The target was a putative dephospho-CoA kinase from Coprothermobacter, a member of the enzyme family that completes coenzyme A biosynthesis.

Target sequence: MGIGGWIGVGKSTICSFFKEELCADVLSLDSISHELYEVPEVSSALRNAFGTSVRSEIAMKLTEDPSLWEDLDNIFKPYLIKETLRRHQTSASSLRIIEGSLVLKLGLQEICNLVAWVTFHPLEEAIKRSSIRMGKPFSYSLSILQRQIETNIFDPSKVDVLLVGSSEKNSRKLYEELRTHLHL

Starting sequence of the 70-residue minibinder: MTAAQVLIKAFDFIFDVPPLSDKEFIKEAWELIEKALSKFKENDDDDDDDDLDDFLEELADFAENYLENQ

Backbone model:
């Protein structure tokens, strides 16, 4: 199964319910990306492109020059796909979840029997909550959403289930809804 | 106005329409949103408010017609 969504919509919380209650193996694209900074081939490519392999220093450079995002994406994309596929293939779990905003853009839906996309109504509330959680201003989280739009991470033709959170429909309720679609 | 702000306003609009589990409604609505996002990326600032109003009206007309033809 694949679970995608915009910034701040509660994807990881839904996945935590699957992990805790159904023993799902959650393959988080964000977590794998963070681990890739420790891979020698990746850190070498980062030093060549940015003069540093330190994540926080790269983040500062991206704030100063947003055109560098393409260089970063090109470095990470092949390694992120390869490592995600490797973990998926070697997982002993009967329920494997690929989770992240990039699930569709990386073509990972091709190995998923079902793809869910998580959003929130109103979407601005999810962005506000993300800002509070990260300790960043609203404009920072809005810039992440802008980047997600510019890189075309959403394709409704590749989504089987749309999950819409709200103040009245929390991540627990979305998890229960998705279980119904999976017959679990 | 940025593409993110247009997306937020478009989502606020379409998620006020009944029931959002209809995949065909979402697919067709997204096509309209993508057109608008491309337009706002290339647009100058002088016409942004009028263009947004025109887009939201087009989206409302689409939603009304879709619901009438269910």
């Amino acid at each position: 199964m694949g679970i995608g969504g915009w910034i701040g919509v509660g994807k990881s919380t839904i996945c935590s319910f699957f992990k805790e209650e159904l023993c799902a193996d959650v393959l988080s694209l964000d977590s794998i990306s963070h681990e890739l900074y420790e891979v020698p081939e990746v850190s070498s490519a980062l030093r060549n492109a940015f003069g540093t392999s330190v994540r926080s220093e790269i983040a500062m450079k991206l704030t100063e020059d947003p055109s560098l995002w393409e260089d970063l994406d090109n470095i990470f994309k092949p390694y992120l796909i390869k490592e995600t596929l490797r973990r998926h293939q070697t997982s002993a779990s009967s329920l494997r979840i690929i989770e992240g905003s990039l699930v569709l853009k990386l073509g990972l839906q091709e190995i998923c029997n079902l793809v869910a996309w998580v959003t929130f109504h109103p979407l601005e509330e999810a962005i506000k909550r993300s800002s509070i959680r990260m300790g960043k201003p609203f404009s920072y989280s809005l810039s992440i959403l802008q980047r997600q739009i510019e890189t075309n991470i959403f394709d409704p033709s590749k989504v089987d289930v749309l999950l819409v959170g709200s103040s009245e429909k929390n991540s627990r309720k979305l998890y229960e809804e998705l279980r119904t679609h999976l017959h679990l | 106005m940025t593409a993110a702000q247009v997306l937020i306003k478009a989502f606020d609009f379409i998620f006020d329409v009944p029931p959002l589990s209809d995949k065909e409604f979402i697919k067709e609505a997204w096509e309209l949103i993508e057109k608008a996002l491309s337009k706002f990326k290339e647009n100058d600032d002088d016409d942004d408010d009028d263009d947004l109003d025109d887009f939201l009206e087009e989206l409302a007309d689409f939603a009304e017609n879709y619901l009438e033809n269910q």

The site combined target helices (including L123, L145 and I149), strands (T119, L162 and V164) and loops (W6, H121, F154 and P156), and two binder helices lay across it. All structures and binding outcomes described here were computed, and none was measured experimentally. Each mutant was compared with the parent sequence, meaning the best design up to that point.

## Mutant 1: A3D/A4W

A3D/A4W was predicted to give a far worse binder. In the first helix, both alanines had hydrogen-bonded through their backbones to target Q146, and A4 had also rested against target L142 and L145. The mutant could not be placed reliably. Tryptophan may have been too bulky, although its effect was not separated from that of the added charge.

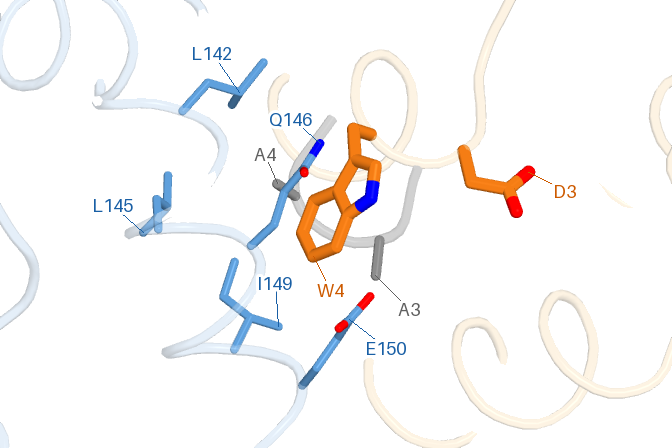
A3D/A4W near target L142, L145 and Q146, with old side chains in gray, new ones in orange and target residues in blue. Each close-up shows one of several predicted models, with close polar atoms joined by dashes; the description keeps to bonds found in a majority of the models.

## Mutant 2: A4I/K23A

With A4I/K23A, the modelled association deteriorated sharply. The changes enlarged position 4 and removed a second-helix lysine that had lain against target D160. No dependable complex emerged, and either change could have been responsible.

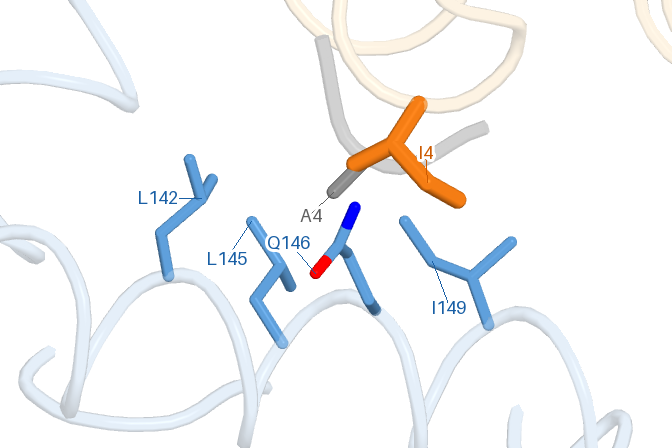
A4I beside target L142, L145 and Q146.

## Mutant 3: L7R

Carrying L7R, the binder was expected to be much weaker than the parent sequence. The first-helix leucine had contacted target W6 and I149. The mutant's placement was uncertain, but this nonpolar patch probably offered little compensation for burying a charge.

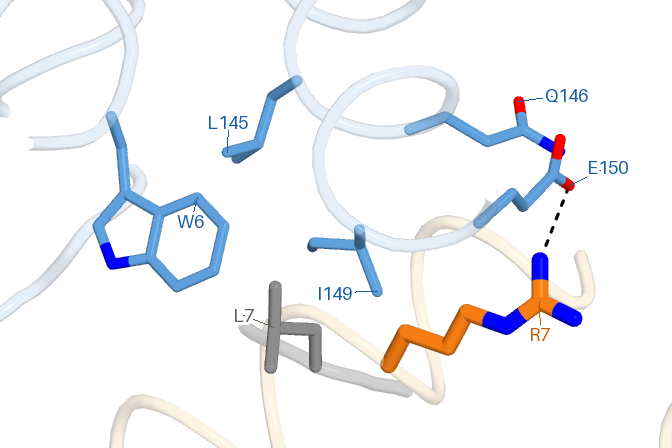
L7R near target W6, L145 and I149.

## Mutant 4: A4F

For this binder, A4F hindered predicted binding and left no reliable arrangement. As a single change, it suggested that the space beside target L142, L145 and Q146 suited a small residue, which would let the binder's backbone approach Q146.

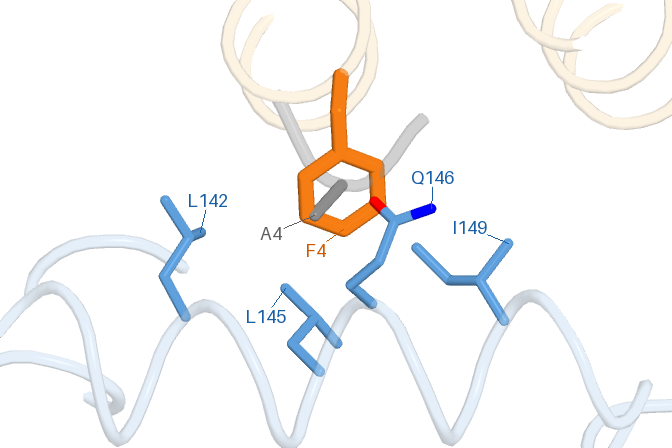
A4F superimposed on the earlier design's pose, beside target L142, L145 and Q146.

## Mutant 5: A4W/L7V

A4W/L7V gave a worse predicted binder, whose position was unresolved. Crowding at position 4 was again plausible, while the shorter valine may have reached less well toward target W6 and I149.

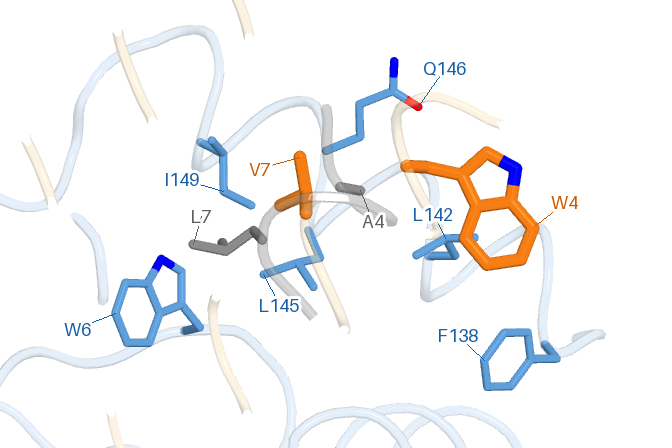
A4W/L7V near target W6, L142, L145 and I149.

## Mutant 6: F11D/L20I

With F11D/L20I, the computed association seemed to deteriorate. Binder F11, in the first helix, had lain against target W6 and L123, whereas the binder's loop residue L20 had only grazed target L162. Exchanging a ring for a carboxylate in nonpolar surroundings was the likelier cause, though no trustworthy structure supported this.

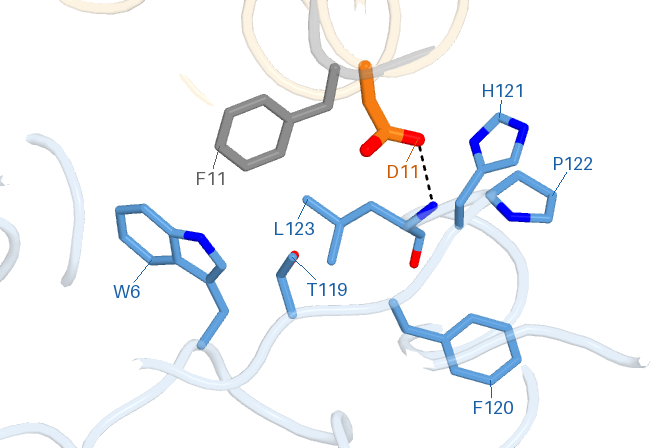
F11D near target W6, T119 and L123.

## Mutant 7: L7I/F15P/D16L/K41L

Carrying L7I/F15P/D16L/K41L, the binder was predicted to be far weaker than the parent sequence, and its placement was uncertain. Binder F15 had covered target T119, H121, L162 and V164, and D16 had hydrogen-bonded to that histidine, while K41 had scarcely reached target E150. Proline may have distorted the first helix, and a leucine side chain cannot hydrogen-bond, but neither effect was isolated.

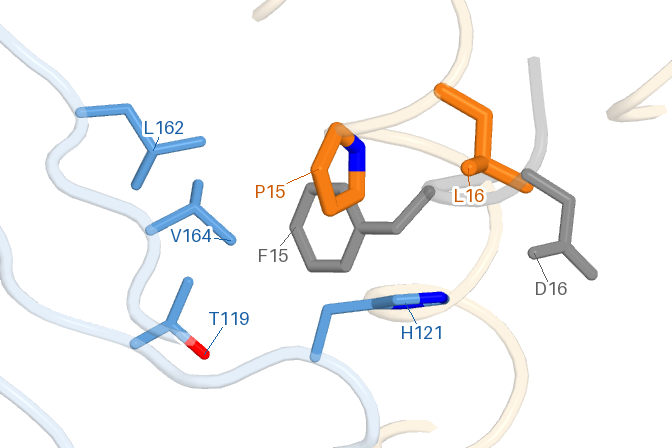
F15P/D16L near target T119, H121, L162 and V164.

## Mutant 8: F11W

F11W helped predicted binding, and this mutant became the parent sequence. Tryptophan kept the contacts with target W6 and L123, reached F154 and T119, and hydrogen-bonded to the latter. Its larger ring and NH donor apparently outweighed the loss of contacts from binder I8 to target L123 and from binder K23 to target D160.

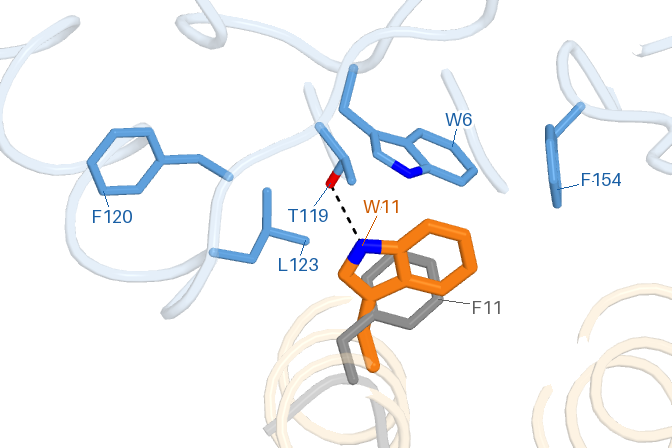
F11W among target W6, T119, L123 and F154.

## Mutant 9: A3I/L7F/D12N/K27V

A3I/L7F/D12N/K27V yielded a better predicted binder, and all four changes were carried forward. F7 added target L123 to the leucine's contacts. N12 retained a hydrogen bond to the backbone of target L123 and gained one to target E124, plausibly also relieving repulsion between acids. I3 lost the backbone bond to target Q146, and V27 stayed against target P156. No single change could be credited.

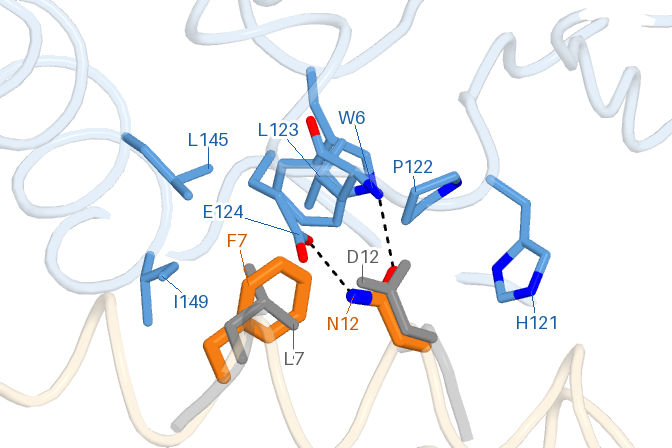
L7F/D12N near target W6, L123, E124 and I149.

## Mutant 10: F7V/I8F

With F7V/I8F, the modelled association weakened. V7 kept target I149 but lost W6, L123 and L145. F8 spread beyond target I127 and L145 to L123, E124 and L142, while binder A4 stopped packing against target Q146. A ring at position 8 apparently could not substitute for one at position 7.

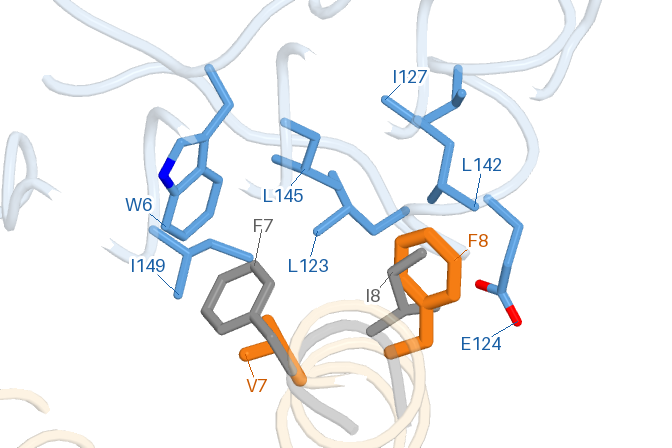
F7V/I8F near target W6, L123, I127 and I149.

## Mutant 11: I3E/F7Y/I8V/V27W

Carrying I3E/F7Y/I8V/V27W, the binder was expected to be much weaker than the parent sequence. Possible causes included a hydroxyl in the nonpolar patch around target W6, reduced reach toward target I127, and excess bulk at target P156. Without a reliable complex, these remained conjectures.

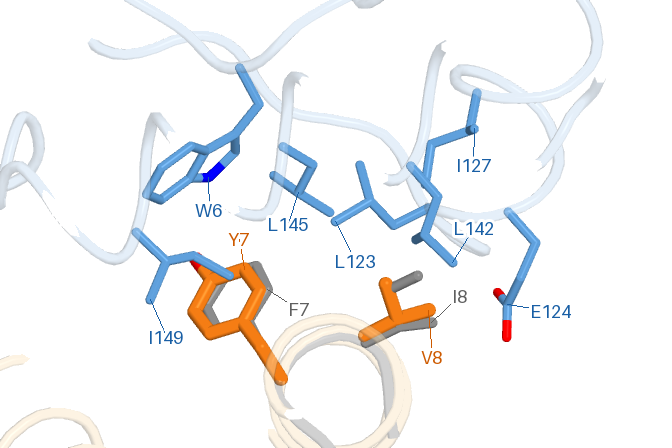
F7Y/I8V near target W6, L123, I127 and L145.

## Mutant 12: F7R/N12M/F15Y/D16K

For this binder, F7R/N12M/F15Y/D16K severely hindered predicted binding, leaving no well-defined complex. Arginine at position 7 had already been unfavorable alone. The mutant also gave up the side chains that had hydrogen-bonded to target H121, L123 and E124, so little could be inferred about Y15.

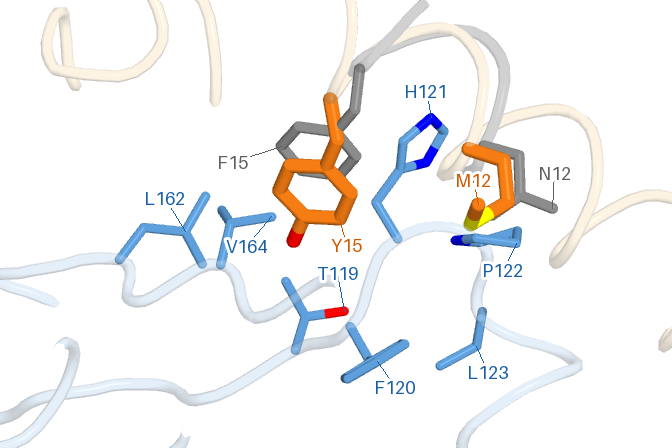
N12M/F15Y superimposed on the earlier design's pose, near target H121, L123 and V164.

## Mutant 13: D16S/K23E/I26V/L37F

D16S/K23E/I26V/L37F was computed to give a worse binder. S16 lost the hydrogen bond to target H121, and V26 drew back from target L162. E23 lost the lysine's bonds to the backbone of target S157 and V159, and may have been repelled by target D160. Closer contact between F37 and target I149 seemed insufficient compensation.

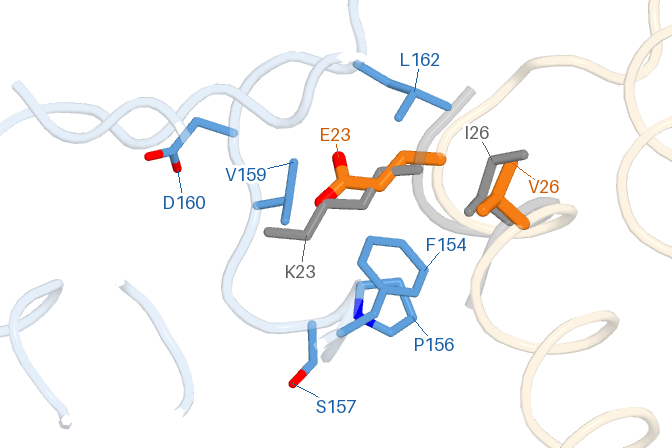
K23E/I26V near target S157, V159, D160 and L162.

## Mutant 14: W30Y/E34Q

With W30Y/E34Q, the predicted association improved, and both second-helix changes entered the parent sequence. Y30 stayed against target F154 and P156 but left W6. Where E34 had merely brushed target N152, Q34 formed a hydrogen bond. The amide, both donor and acceptor, may have suited that asparagine, although neither change was tested alone.

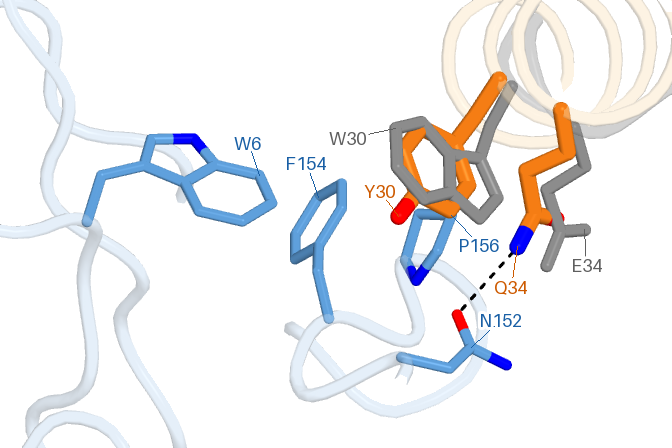
W30Y/E34Q near target W6, N152, F154 and P156.

## Mutant 15: F7W/I8V

Carrying F7W/I8V, the binder was modelled as weaker than the parent sequence. W7 added target L145 to the phenylalanine's contacts, whereas V8 lost target I127 and L145 and gained L123. Either the shorter valine or an awkward fit of the larger ring could have explained the decline.

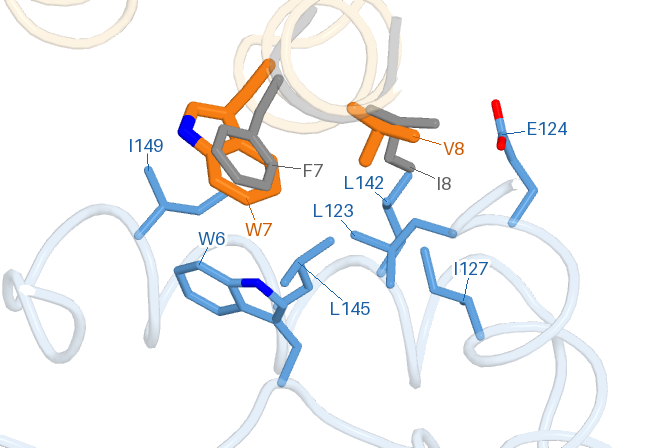
F7W/I8V near target W6, L123, I127 and L145.

## Mutant 16: F15I/D16T

F15I/D16T helped predicted binding and was carried forward. I15 kept target T119, H121 and V164 but lost L162, as did binder I26. T16 rested against target H121 without the former hydrogen bond. These local contacts did not explain the gain, though a new salt bridge between binder K23 and target D160 may have contributed.

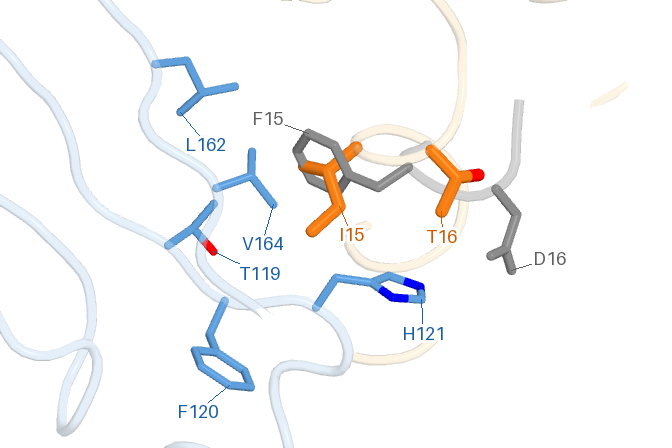
F15I/D16T near target T119, H121, L162 and V164.

## Mutant 17: T2S

T2S was predicted to be roughly neutral, and the parent sequence was retained. In this binder loop, threonine and serine alike only skimmed target L142 and Q146, consistent with a peripheral role.

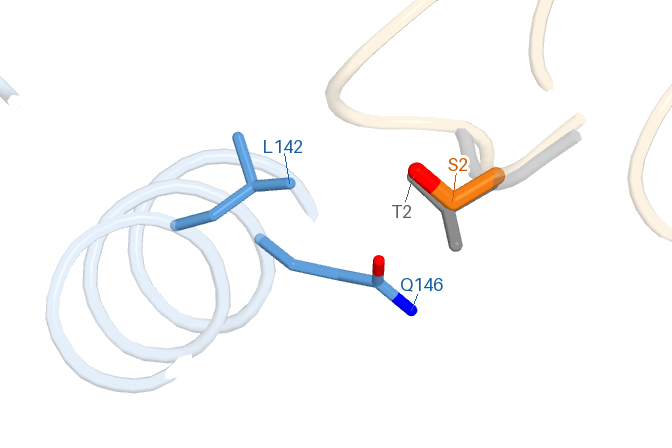
T2S beside target L142 and Q146.

## Final design and target preferences

The best design was mutant 16, which combined A3I/L7F/F11W/D12N/F15I/D16T/K27V/W30Y/E34Q. It was predicted to bind far better than the starting sequence, with a confidently modelled interface.

Final sequence: MTIAQVFIKAWNFIITVPPLSDKEFIVEAYELIQKALSKFKENDDDDDDDDLDDFLEELADFAENYLENQ

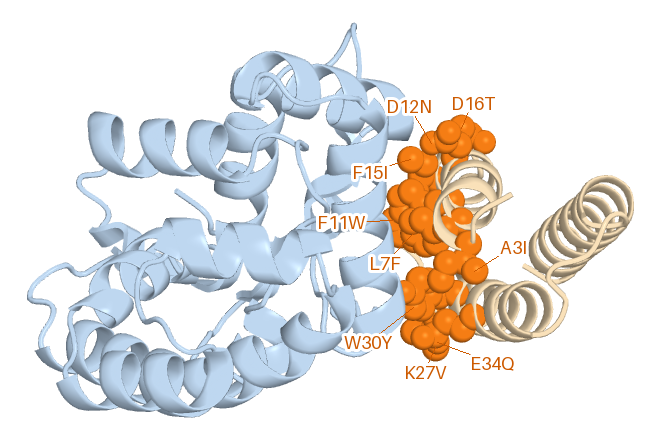
The final complex, with the target in pale blue, the binder in pale orange and side chains differing from the start as orange spheres.

The predictions favored a largely nonpolar face on the first helix: a small alanine at position 4 against target L142 and Q146, phenylalanine at 7 among target W6, L123, L145 and I149, and isoleucine at 8 against target I127 and L145. Tryptophan at 11, hydrogen-bonded to target T119, was the only gain isolated by a single change. Asparagine at 12, bonded to target L123 and E124, was favored in combination with other changes, as were isoleucine at 15 and threonine at 16 beside target H121.

On the second helix, the favored design placed I26, V27 and Y30 around target P156, flanked by lysine at 23 for target D160 and glutamine at 34 for target N152. The predictions argued most directly against bulk at position 4 and arginine at 7. On weaker evidence from combined changes, they also disfavored acids at 11 and 23, valine at 7 or 8, and proline at 15.